Scientist: How does a binder grip a surface crowded with glutamates, with only a little exposed hydrocarbon between them? Covering a carboxylate strips away its water, and something has to repay that cost. This site belongs to a BON domain-containing protein from an Armatimonadota bacterium, and the binder is a nanobody.

The target sequence is: MISDTTIARSAKSALANDPRVGAMDITVHSYRGRVQLVGEVTSLEQMEAAEEVARSVPGVVEVINNLRLVRLTSRHEVMEES

The starting nanobody is: QVQLQESGGGLVQAGGSLRLSCAASGRTDGIFSMGWFRQAPGKEREFVAAVSYSGRITYYADSVKGRFTISRDNAKNTVFLQMNSLKPEDTAVYYCAGAEVSLSGGLESAVDYWGKGTQVTVSS

Computed backbone of the complex, before any changes:
């Protein structure tokens, strides 16, 4: 039986090492193999990759992806230039 | 502002198939999840299926696993629900759902955008 502590640590490591996710600061919680991801990402591709990576970690039975997209808007940049 | 437009509902005999489509328009660049909920008369709206941004991760309610298949075409901003082996219990209004976060938990509260619904009626 893989402990939640081991699952969370393995998931955090797997996320840190995946080039699609990058060096994002993602918090990982595990409870009975249900893994929750919390944090901010800069693309939907990163958001999806993080869940995919977490789902592949031994002992994970389910991933609850609570990541949020953070991005700059071109509207804000345009308004400031005027 | 996102608009979701369902199509493909209708009447079908038990054992039959239907394919629902939901097209998203407007500012869709932040939509991570698309999926379907359904509400039968006198019941609470329940999760049916959802799919992630690129279509690689899918989620299904236990009641539809093996019978329904969800897929997504990002070039068309459209999600599809292929419903096979339909049962009278599948009779409901099916709502397209879109969310800026994952619908991995199947929670209605995570949904940001709803379609108007399309009726599916399965006769015995």
């Amino acid at each position: 039986m893989i402990s939640d502590t081991t699952i969370a640590r393995s998931a955090k490591s797997a996320l840190a090492n995946d080039p699609r996710v990058g060096a994002m600061d993602i918090t990982v919680h595990s409870y009975r193999g249900r893994v929750q991801l919390v944090g901010e990402v800069t693309s939907l591709e990163q958001m999806e990759a993080a869940e995919e990576v977490a789902r592949s970690v031994p002992g994970v039975v389910e991933v609850i992806n609570n990541l949020r997209l953070v991005r700059l808007t071109s509207r804000h940049e345009v308004m400031e230039e005027s | 502002q996102v608009q979701l437009q369902e199509s493909g509902g209708g009447l079908v005999q038990a054992g039959g198939s239907l394919r629902l489509s939901c097209a998203a328009s407007g500012r869709t660049d932040g939509i991570f999840s698309m999926g379907w909920f359904r509400q039968a008369p006198g019941k609470e709206r329940e999760f049916v299926a959802a799919v992630s941004y690129s279509g690689r991760i899918t989620y299904y309610a236990d009641s539809v696993k093996g019978r329904f298949t969800i897929s997504r075409d990002n070039a068309k901003n459209t999600v599809f629900l292929q419903m096979n082996s339909l049962k009278p219990e599948d009779t409901a209004v099916y709502y397209c759902a879109g969310a800026e976060v994952s619908l991995s938990g199947g929670l209605e509260s995570a949904v940001d955008y709803w379609g108007k619904g399309t009726q599916v009626t399965v006769s015995s």

Colleague: Every structure and every shift in binding here comes from computation, not measurement. Numbering runs sequentially along each chain, without an antibody scheme. Each step edits the working design, meaning the best nanobody so far.

Scientist: Take I31V/I57L/Y59F first. I31 grazes target L44, I57 rests on target E51, E52 and R55, and Y59 hydrogen-bonds to that same E51. What happens?

Colleague: The predicted effect is neutral, so the working design stays. V31 still grazes target L44, L57 keeps E51 and E52, and F59 lies against R55 without the bond to E51. Binder S104 gains a bond to target E51, while binder Y53 loses one to E45, so gains and losses may cancel.

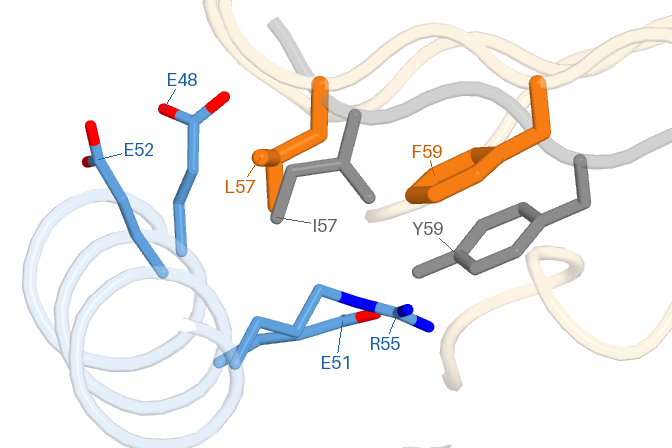
I57L/Y59F near target E48, E51, E52 and R55, with old side chains gray, new ones orange and target residues blue. Throughout, dashed lines are the polar contacts of just the one model drawn; only those that persist from model to model count as bonds in the text.

Scientist: What about I31E/F32I/I57L? This also involves F32 in CDR1, which sits against target L44, M47 and E48.

Colleague: It is expected to reduce affinity sharply, and no reliable bound arrangement emerges. L57 is tolerated in the previous step, so suspicion falls on the lost ring or the added negative charge.

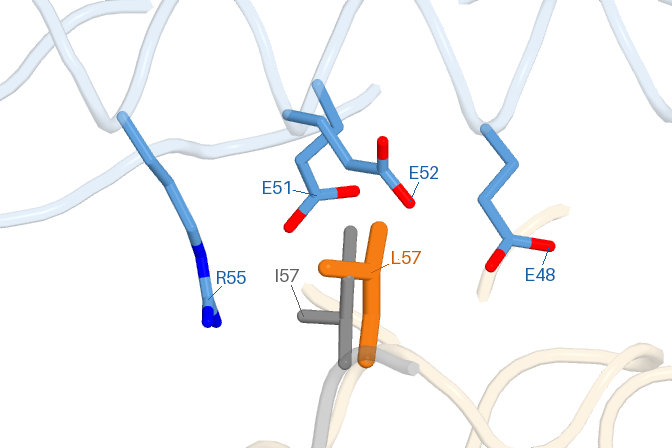
I57L beside target E48, E51, E52 and R55.

Scientist: And S52E/Y53L/S104Y? S52 hydrogen-bonds to target E48, Y53 contacts target L44, E45 and E48, and S104 bonds to the target backbone at V63 and N65.

Colleague: That is far inferior by the score, with no dependable complex. A glutamate facing target E48 probably repels it, though the other edits may contribute.

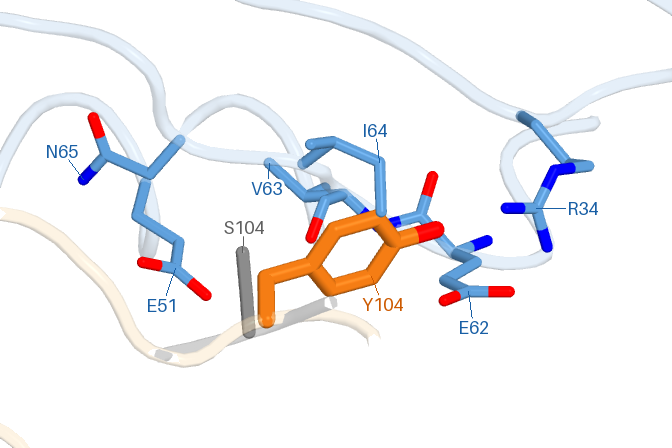
S104Y, overlaid on the earlier pose, with target R34, E51, E62, V63, I64 and N65.

Scientist: How does F32Y/V101S/L107R fare? F32 covers target L44, M47 and E48, V101 brushes target L67 and R68, and L107 has no steady partner.

Colleague: The predicted effect is positive, and all three edits enter the working design. Y32 keeps the ring's contacts and adds packing and a hydrogen bond with target E51. S101 brushes target N65, R107 has no steady partner, and Y53 loses its bond to target E45. The new hydroxyl plausibly helps by satisfying a carboxylate, but this step doesn't isolate it.

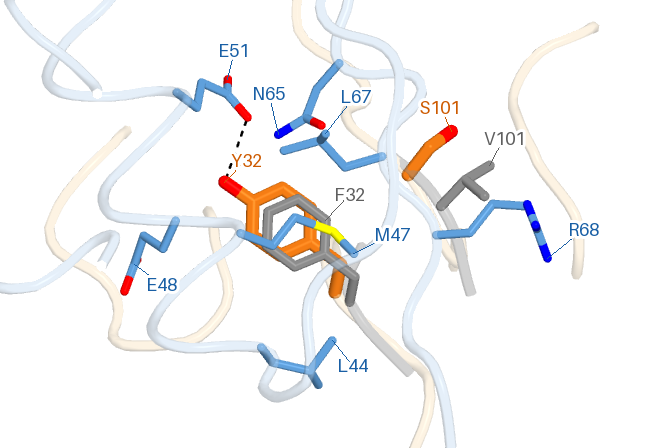
F32Y/V101S with target L44, M47, E48, E51, N65, L67 and R68.

Scientist: Then Y32W alone, replacing the tyrosine that spans target L44, M47, E48 and E51?

Colleague: The predicted effect is strongly negative, and the nanobody cannot be placed with confidence. The indole may be too bulky, and it lacks the hydroxyl.

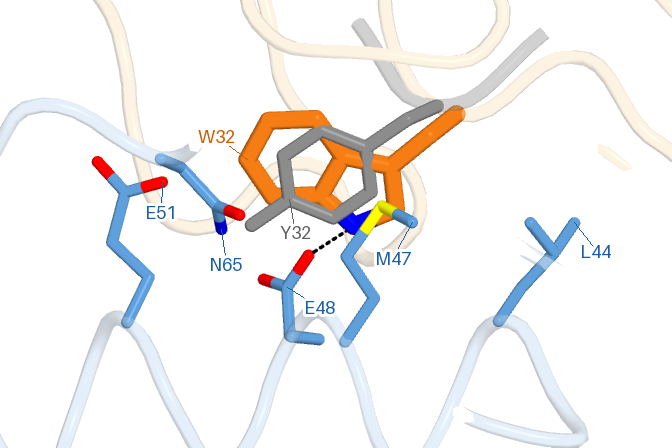
Y32W among target L44, M47, E48, E51 and N65.

Scientist: Consider Y32F/Y53L/Y59F. Y32 bonds to target E51, and Y59 to target E51 and R55. Y53 lies on target L44 and E45, with a backbone bond to E48.

Colleague: It is inferior by the score. Most packing survives, but those hydrogen bonds vanish, although binder S104 gains one to the backbone of target N65. Packing alone seems a poor substitute for giving the glutamates polar partners.

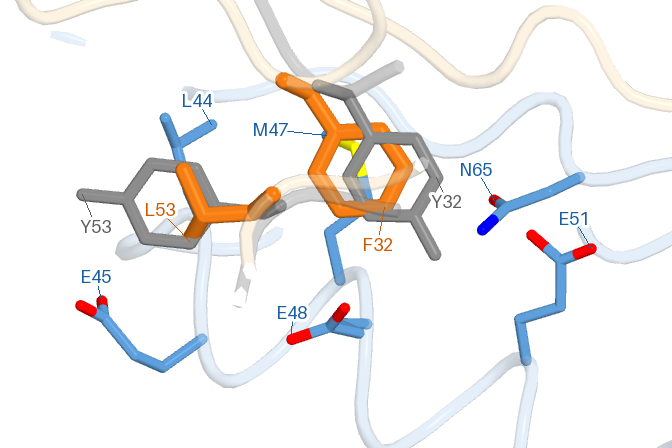
Y32F/Y53L with target L44, E45, M47, E48, E51 and N65.

Scientist: What of S52Y/R56G/T58Q in CDR2? S52 bonds to target E48, R56 forms salt bridges with target E48 and E52 near the like-charged R20, and T58 skims target R55.

Colleague: A large drop in affinity is expected, with no trustworthy binding geometry. Tyrosine may crowd the serine's space, and glycine may loosen the loop, but their effects can't be separated.

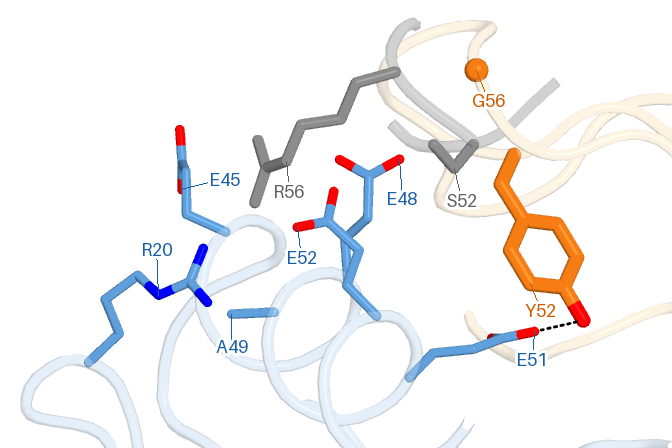
R56G/S52Y near target R20, E45, E48, A49, E51 and E52.

Scientist: And R56L/E100F/A110D? R56 has those salt bridges, E100 only brushes target M47, and A110 makes no lasting contact.

Colleague: This is expected to enhance affinity, and it becomes the working design. L56 lies against target E48 and E52, F100 still only brushes M47, and D110 has no steady partner. The salt bridges are evidently dispensable here. Leucine may cover the glutamates' hydrocarbon stems while easing repulsion from target R20, though credit belongs to the set.

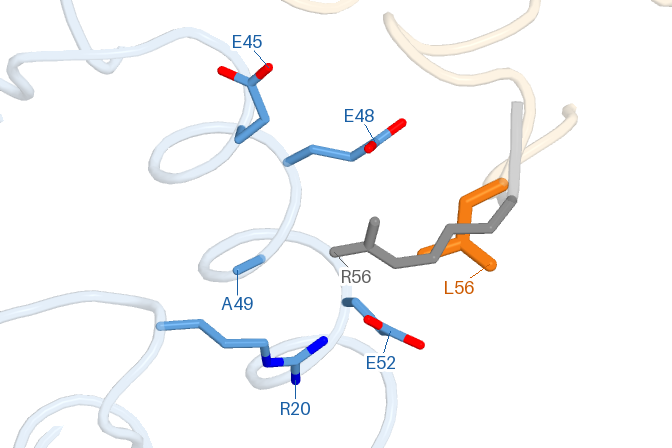
R56L with target R20, E45, E48, A49 and E52.

Scientist: What does I57T do, where isoleucine rests on target E51, E52 and R55?

Colleague: It is far inferior by the score and yields no convincing complex. Threonine is smaller and more polar, so it probably covers those side chains' stems less well than isoleucine or leucine.

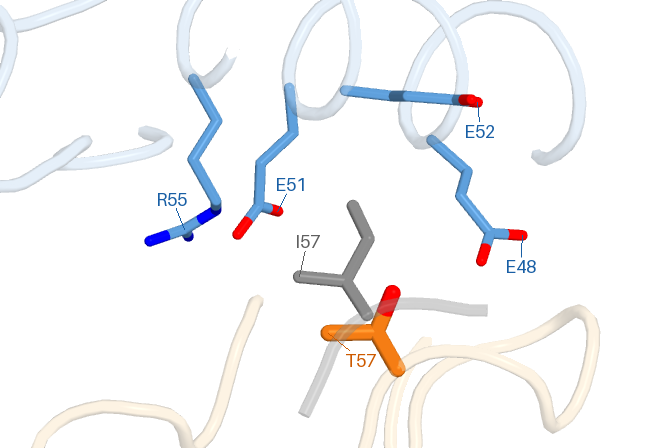
I57T beside target E48, E51, E52 and R55.

Scientist: Suppose we take Y32W/I57K/T58W. Y32 now bonds to target E51 and N65, I57 covers the same helical patch, and T58 skims target R55.

Colleague: The predicted effect is strongly negative, without a credible docked structure. Y32W already does that alone, so we learn little about the other two edits.

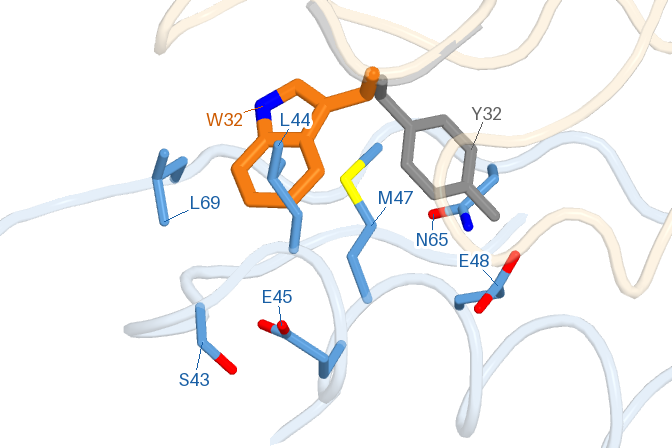
Y32W, overlaid on the earlier pose, with target S43, L44, E45, M47, E48, N65 and L69.

Scientist: How about G30A? That glycine makes only glancing contact with target L44 and L69.

Colleague: Predicted affinity is essentially unchanged, and the glycine stays. Alanine makes the same glancing contacts, and binder S102 gains a bond to target E51. The methyl apparently finds little to grip.

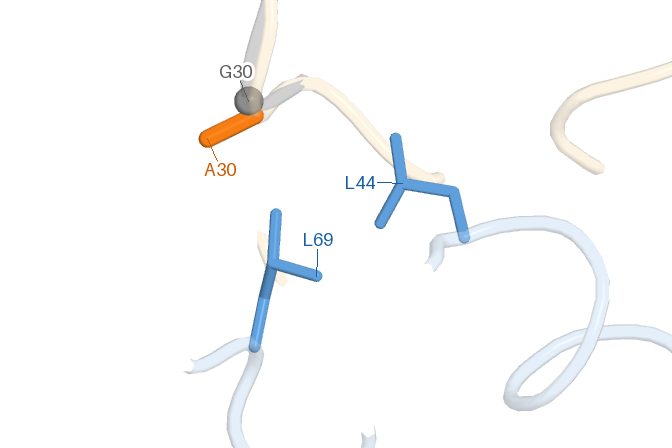
G30A near target L44 and L69.

Scientist: And S102N in CDR3? The serine leans on target N65, and their backbones share a hydrogen bond.

Colleague: It is far superior by the score and joins the working design. N102 hydrogen-bonds to target E51 and the backbone of V63 and N65, while nestling against E51, I64 and N65. Binder S104 and G105 also gain bonds to target E62. An amide can both donate and accept, and this one seems long enough to link the target's helix and strand, settling the neighboring loop residues.

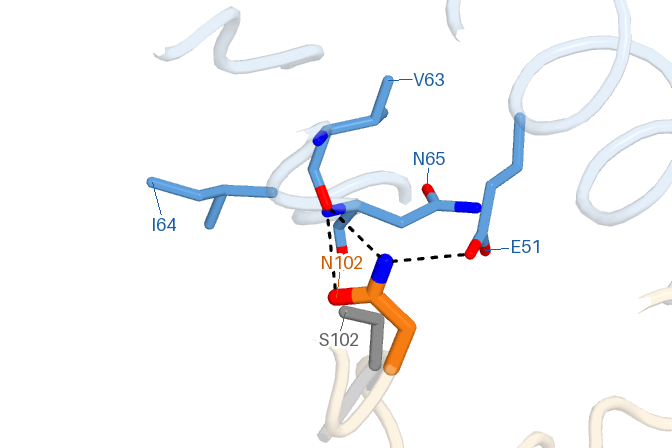
S102N with target E51, V63, I64 and N65.

Scientist: What about G30K, at that glycine beside target L44 and L69?

Colleague: The score is about level, so it isn't kept. Lysine reaches target E81, near the chain's end, where a contact may be too exposed to add much.

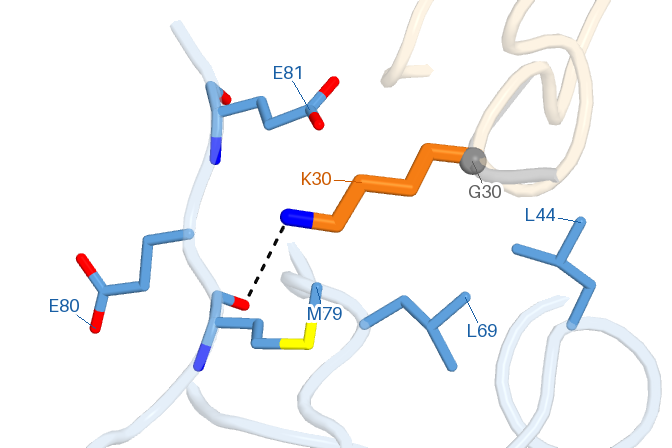
G30K with target L44, L69, M79, E80 and E81.

Scientist: Then Y32M? The tyrosine covers target L44, M47, E48 and E51, bonding to the last.

Colleague: It is expected to reduce affinity greatly, and the binding mode becomes uncertain. Since phenylalanine holds the interface but methionine and tryptophan don't, a single aromatic ring seems to be the shape that fits.

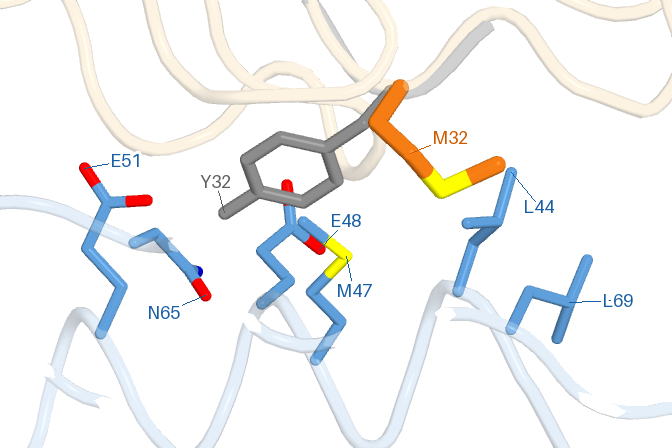
Y32M, overlaid on the earlier pose, with target L44, M47, E48, E51, N65 and L69.

Scientist: What follows from S54E? Both the backbone and side chain of S54 bond to target E48.

Colleague: A strongly negative predicted effect, with no reliable placement. Swapping a hydroxyl donor for a carboxylate probably turns attraction to that glutamate into repulsion.

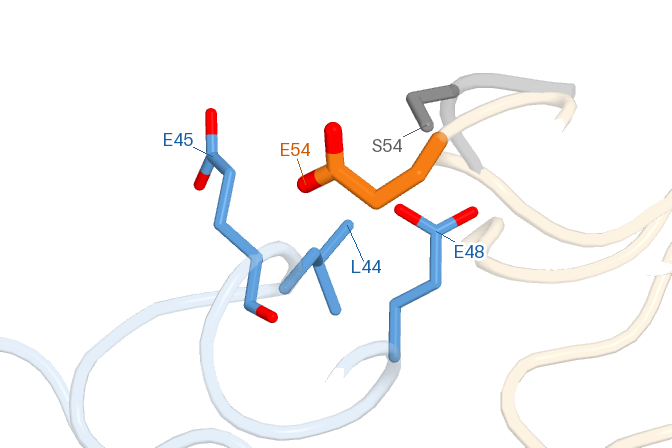
S54E, overlaid on the earlier pose, with target L44, E45 and E48.

Scientist: And D29L, where the aspartate forms a salt bridge with target R71?

Colleague: By the score it is far inferior, and no well-defined complex appears. Leucine cannot pair with arginine's charge, which suggests that this bridge helps anchor CDR1.

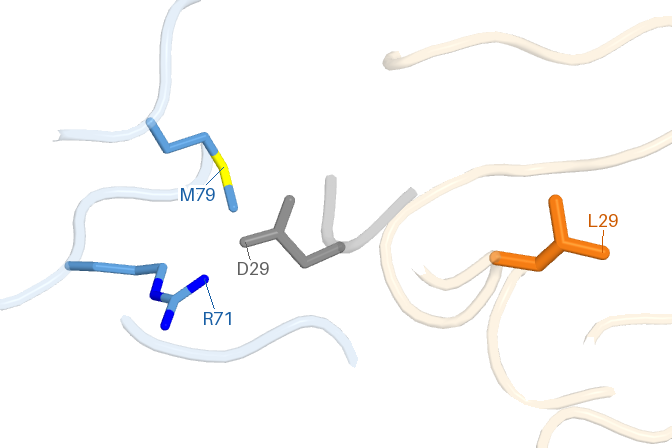
D29L, overlaid on the earlier pose, with target R71 and M79.

Scientist: Consider Y59W/S101N/R107L. Y59 bonds to target E51 and leans on R55. S101 brushes target M47, N65 and N66, and R107 now forms a salt bridge with target E62, close to the like-charged R34.

Colleague: The predicted effect is strongly negative. W59 touches target E51 without bonding, N101 bonds to the backbone of target N65, and L107 has no steady partner. Binder N102 loses its packing on target I64 and its bond to N65, and binder S104 loses its bond to E62. N101 may compete with its neighbor, but the lost hydroxyl and salt bridge could matter too.

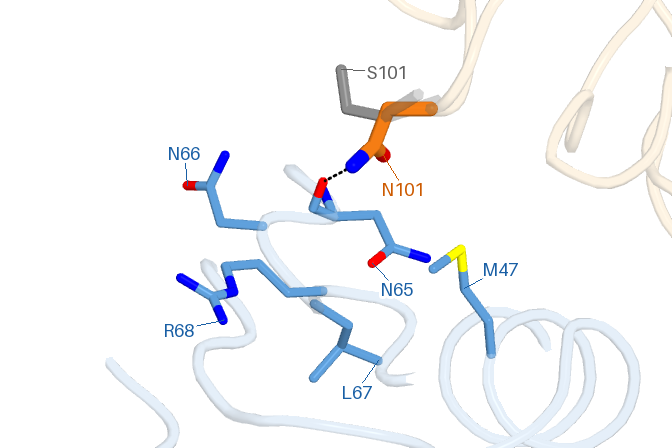
S101N with target M47, N65, N66, L67 and R68.

Scientist: How does S52D/N102Y/S104I fare? S52 bonds to target E48, N102 links target E51 to the strand, and S104 bonds to target E62 and the V63 backbone.

Colleague: Affinity is expected to fall steeply, and there is no dependable structure to inspect. Aspartate probably repels target E48, while the bulkier CDR3 residues may disrupt the bonds along the strand.

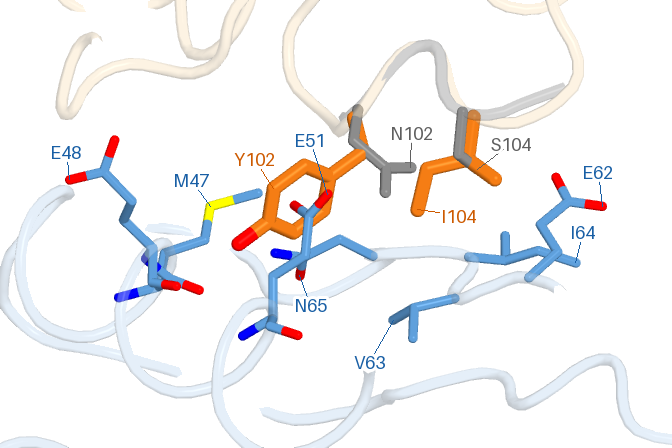
N102Y/S104I, overlaid on the earlier pose, with target M47, E48, E51, E62, V63, I64 and N65.

Scientist: And Y53F/F100R/S104Q? Y53 lies on target L44 and E45 with its backbone bond to E48, F100 grazes target M47, and S104 holds target E62 and V63.

Colleague: That is inferior by the score. F53 keeps the tyrosine's contacts, and R100 merely grazes target M47 and L67. Q104 keeps the bond to target V63, but neither it nor binder G105 bonds to E62, and N102 slips off target I64. The longer glutamine may displace the loop, though it isn't tested alone.

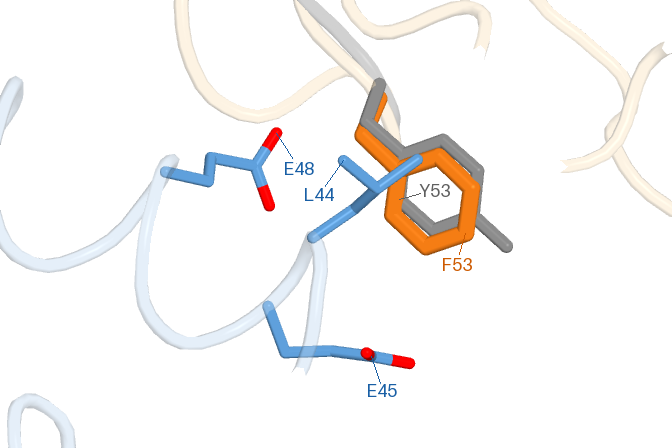
Y53F with target L44, E45 and E48.

Scientist: Which design comes out best overall?

Colleague: The one carrying F32Y/R56L/E100F/V101S/S102N/L107R/A110D. It is far superior to the start by the score, and its interface is predicted with confidence.

Its sequence is: QVQLQESGGGLVQAGGSLRLSCAASGRTDGIYSMGWFRQAPGKEREFVAAVSYSGLITYYADSVKGRFTISRDNAKNTVFLQMNSLKPEDTAVYYCAGAFSNLSGGRESDVDYWGKGTQVTVSS

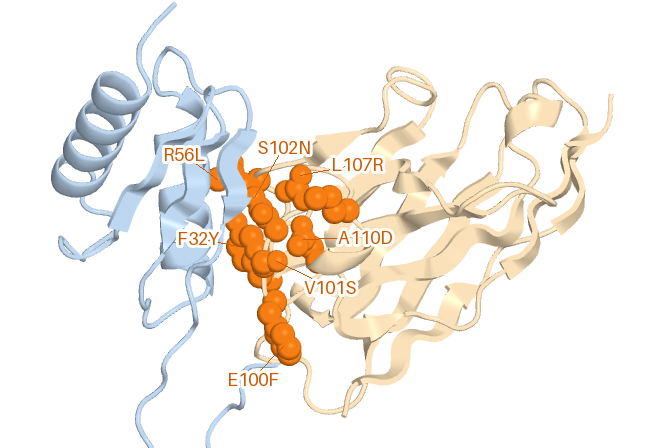
The final complex, with the target pale blue, the binder pale orange and side chains that differ from the start as orange spheres.

Scientist: So what does this target want from a binder?

Colleague: The predictions favor neutral hydrogen-bond donors for the helix's glutamates, with hydrocarbon over their stems. On the binder, that means tyrosine at 32 and probably 59 for target E51, small serines at 52 and 54 for target E48, a ring at 53 over target L44 and E45, and aliphatic side chains at 57 and probably 56. Asparagine at 102 brings the clearest single gain, tying target E51 to the strand backbone, while binder S104, G105 and R107 engage target E62. Binder D29 supplies the negative charge for target R71.

They disfavor acidic residues facing target E48, a larger ring or a nonaromatic side chain at binder position 32, a small polar residue at 57, and losing the charge at 29. On weaker evidence from combined edits, they also disfavor bulky replacements at 102 and 104.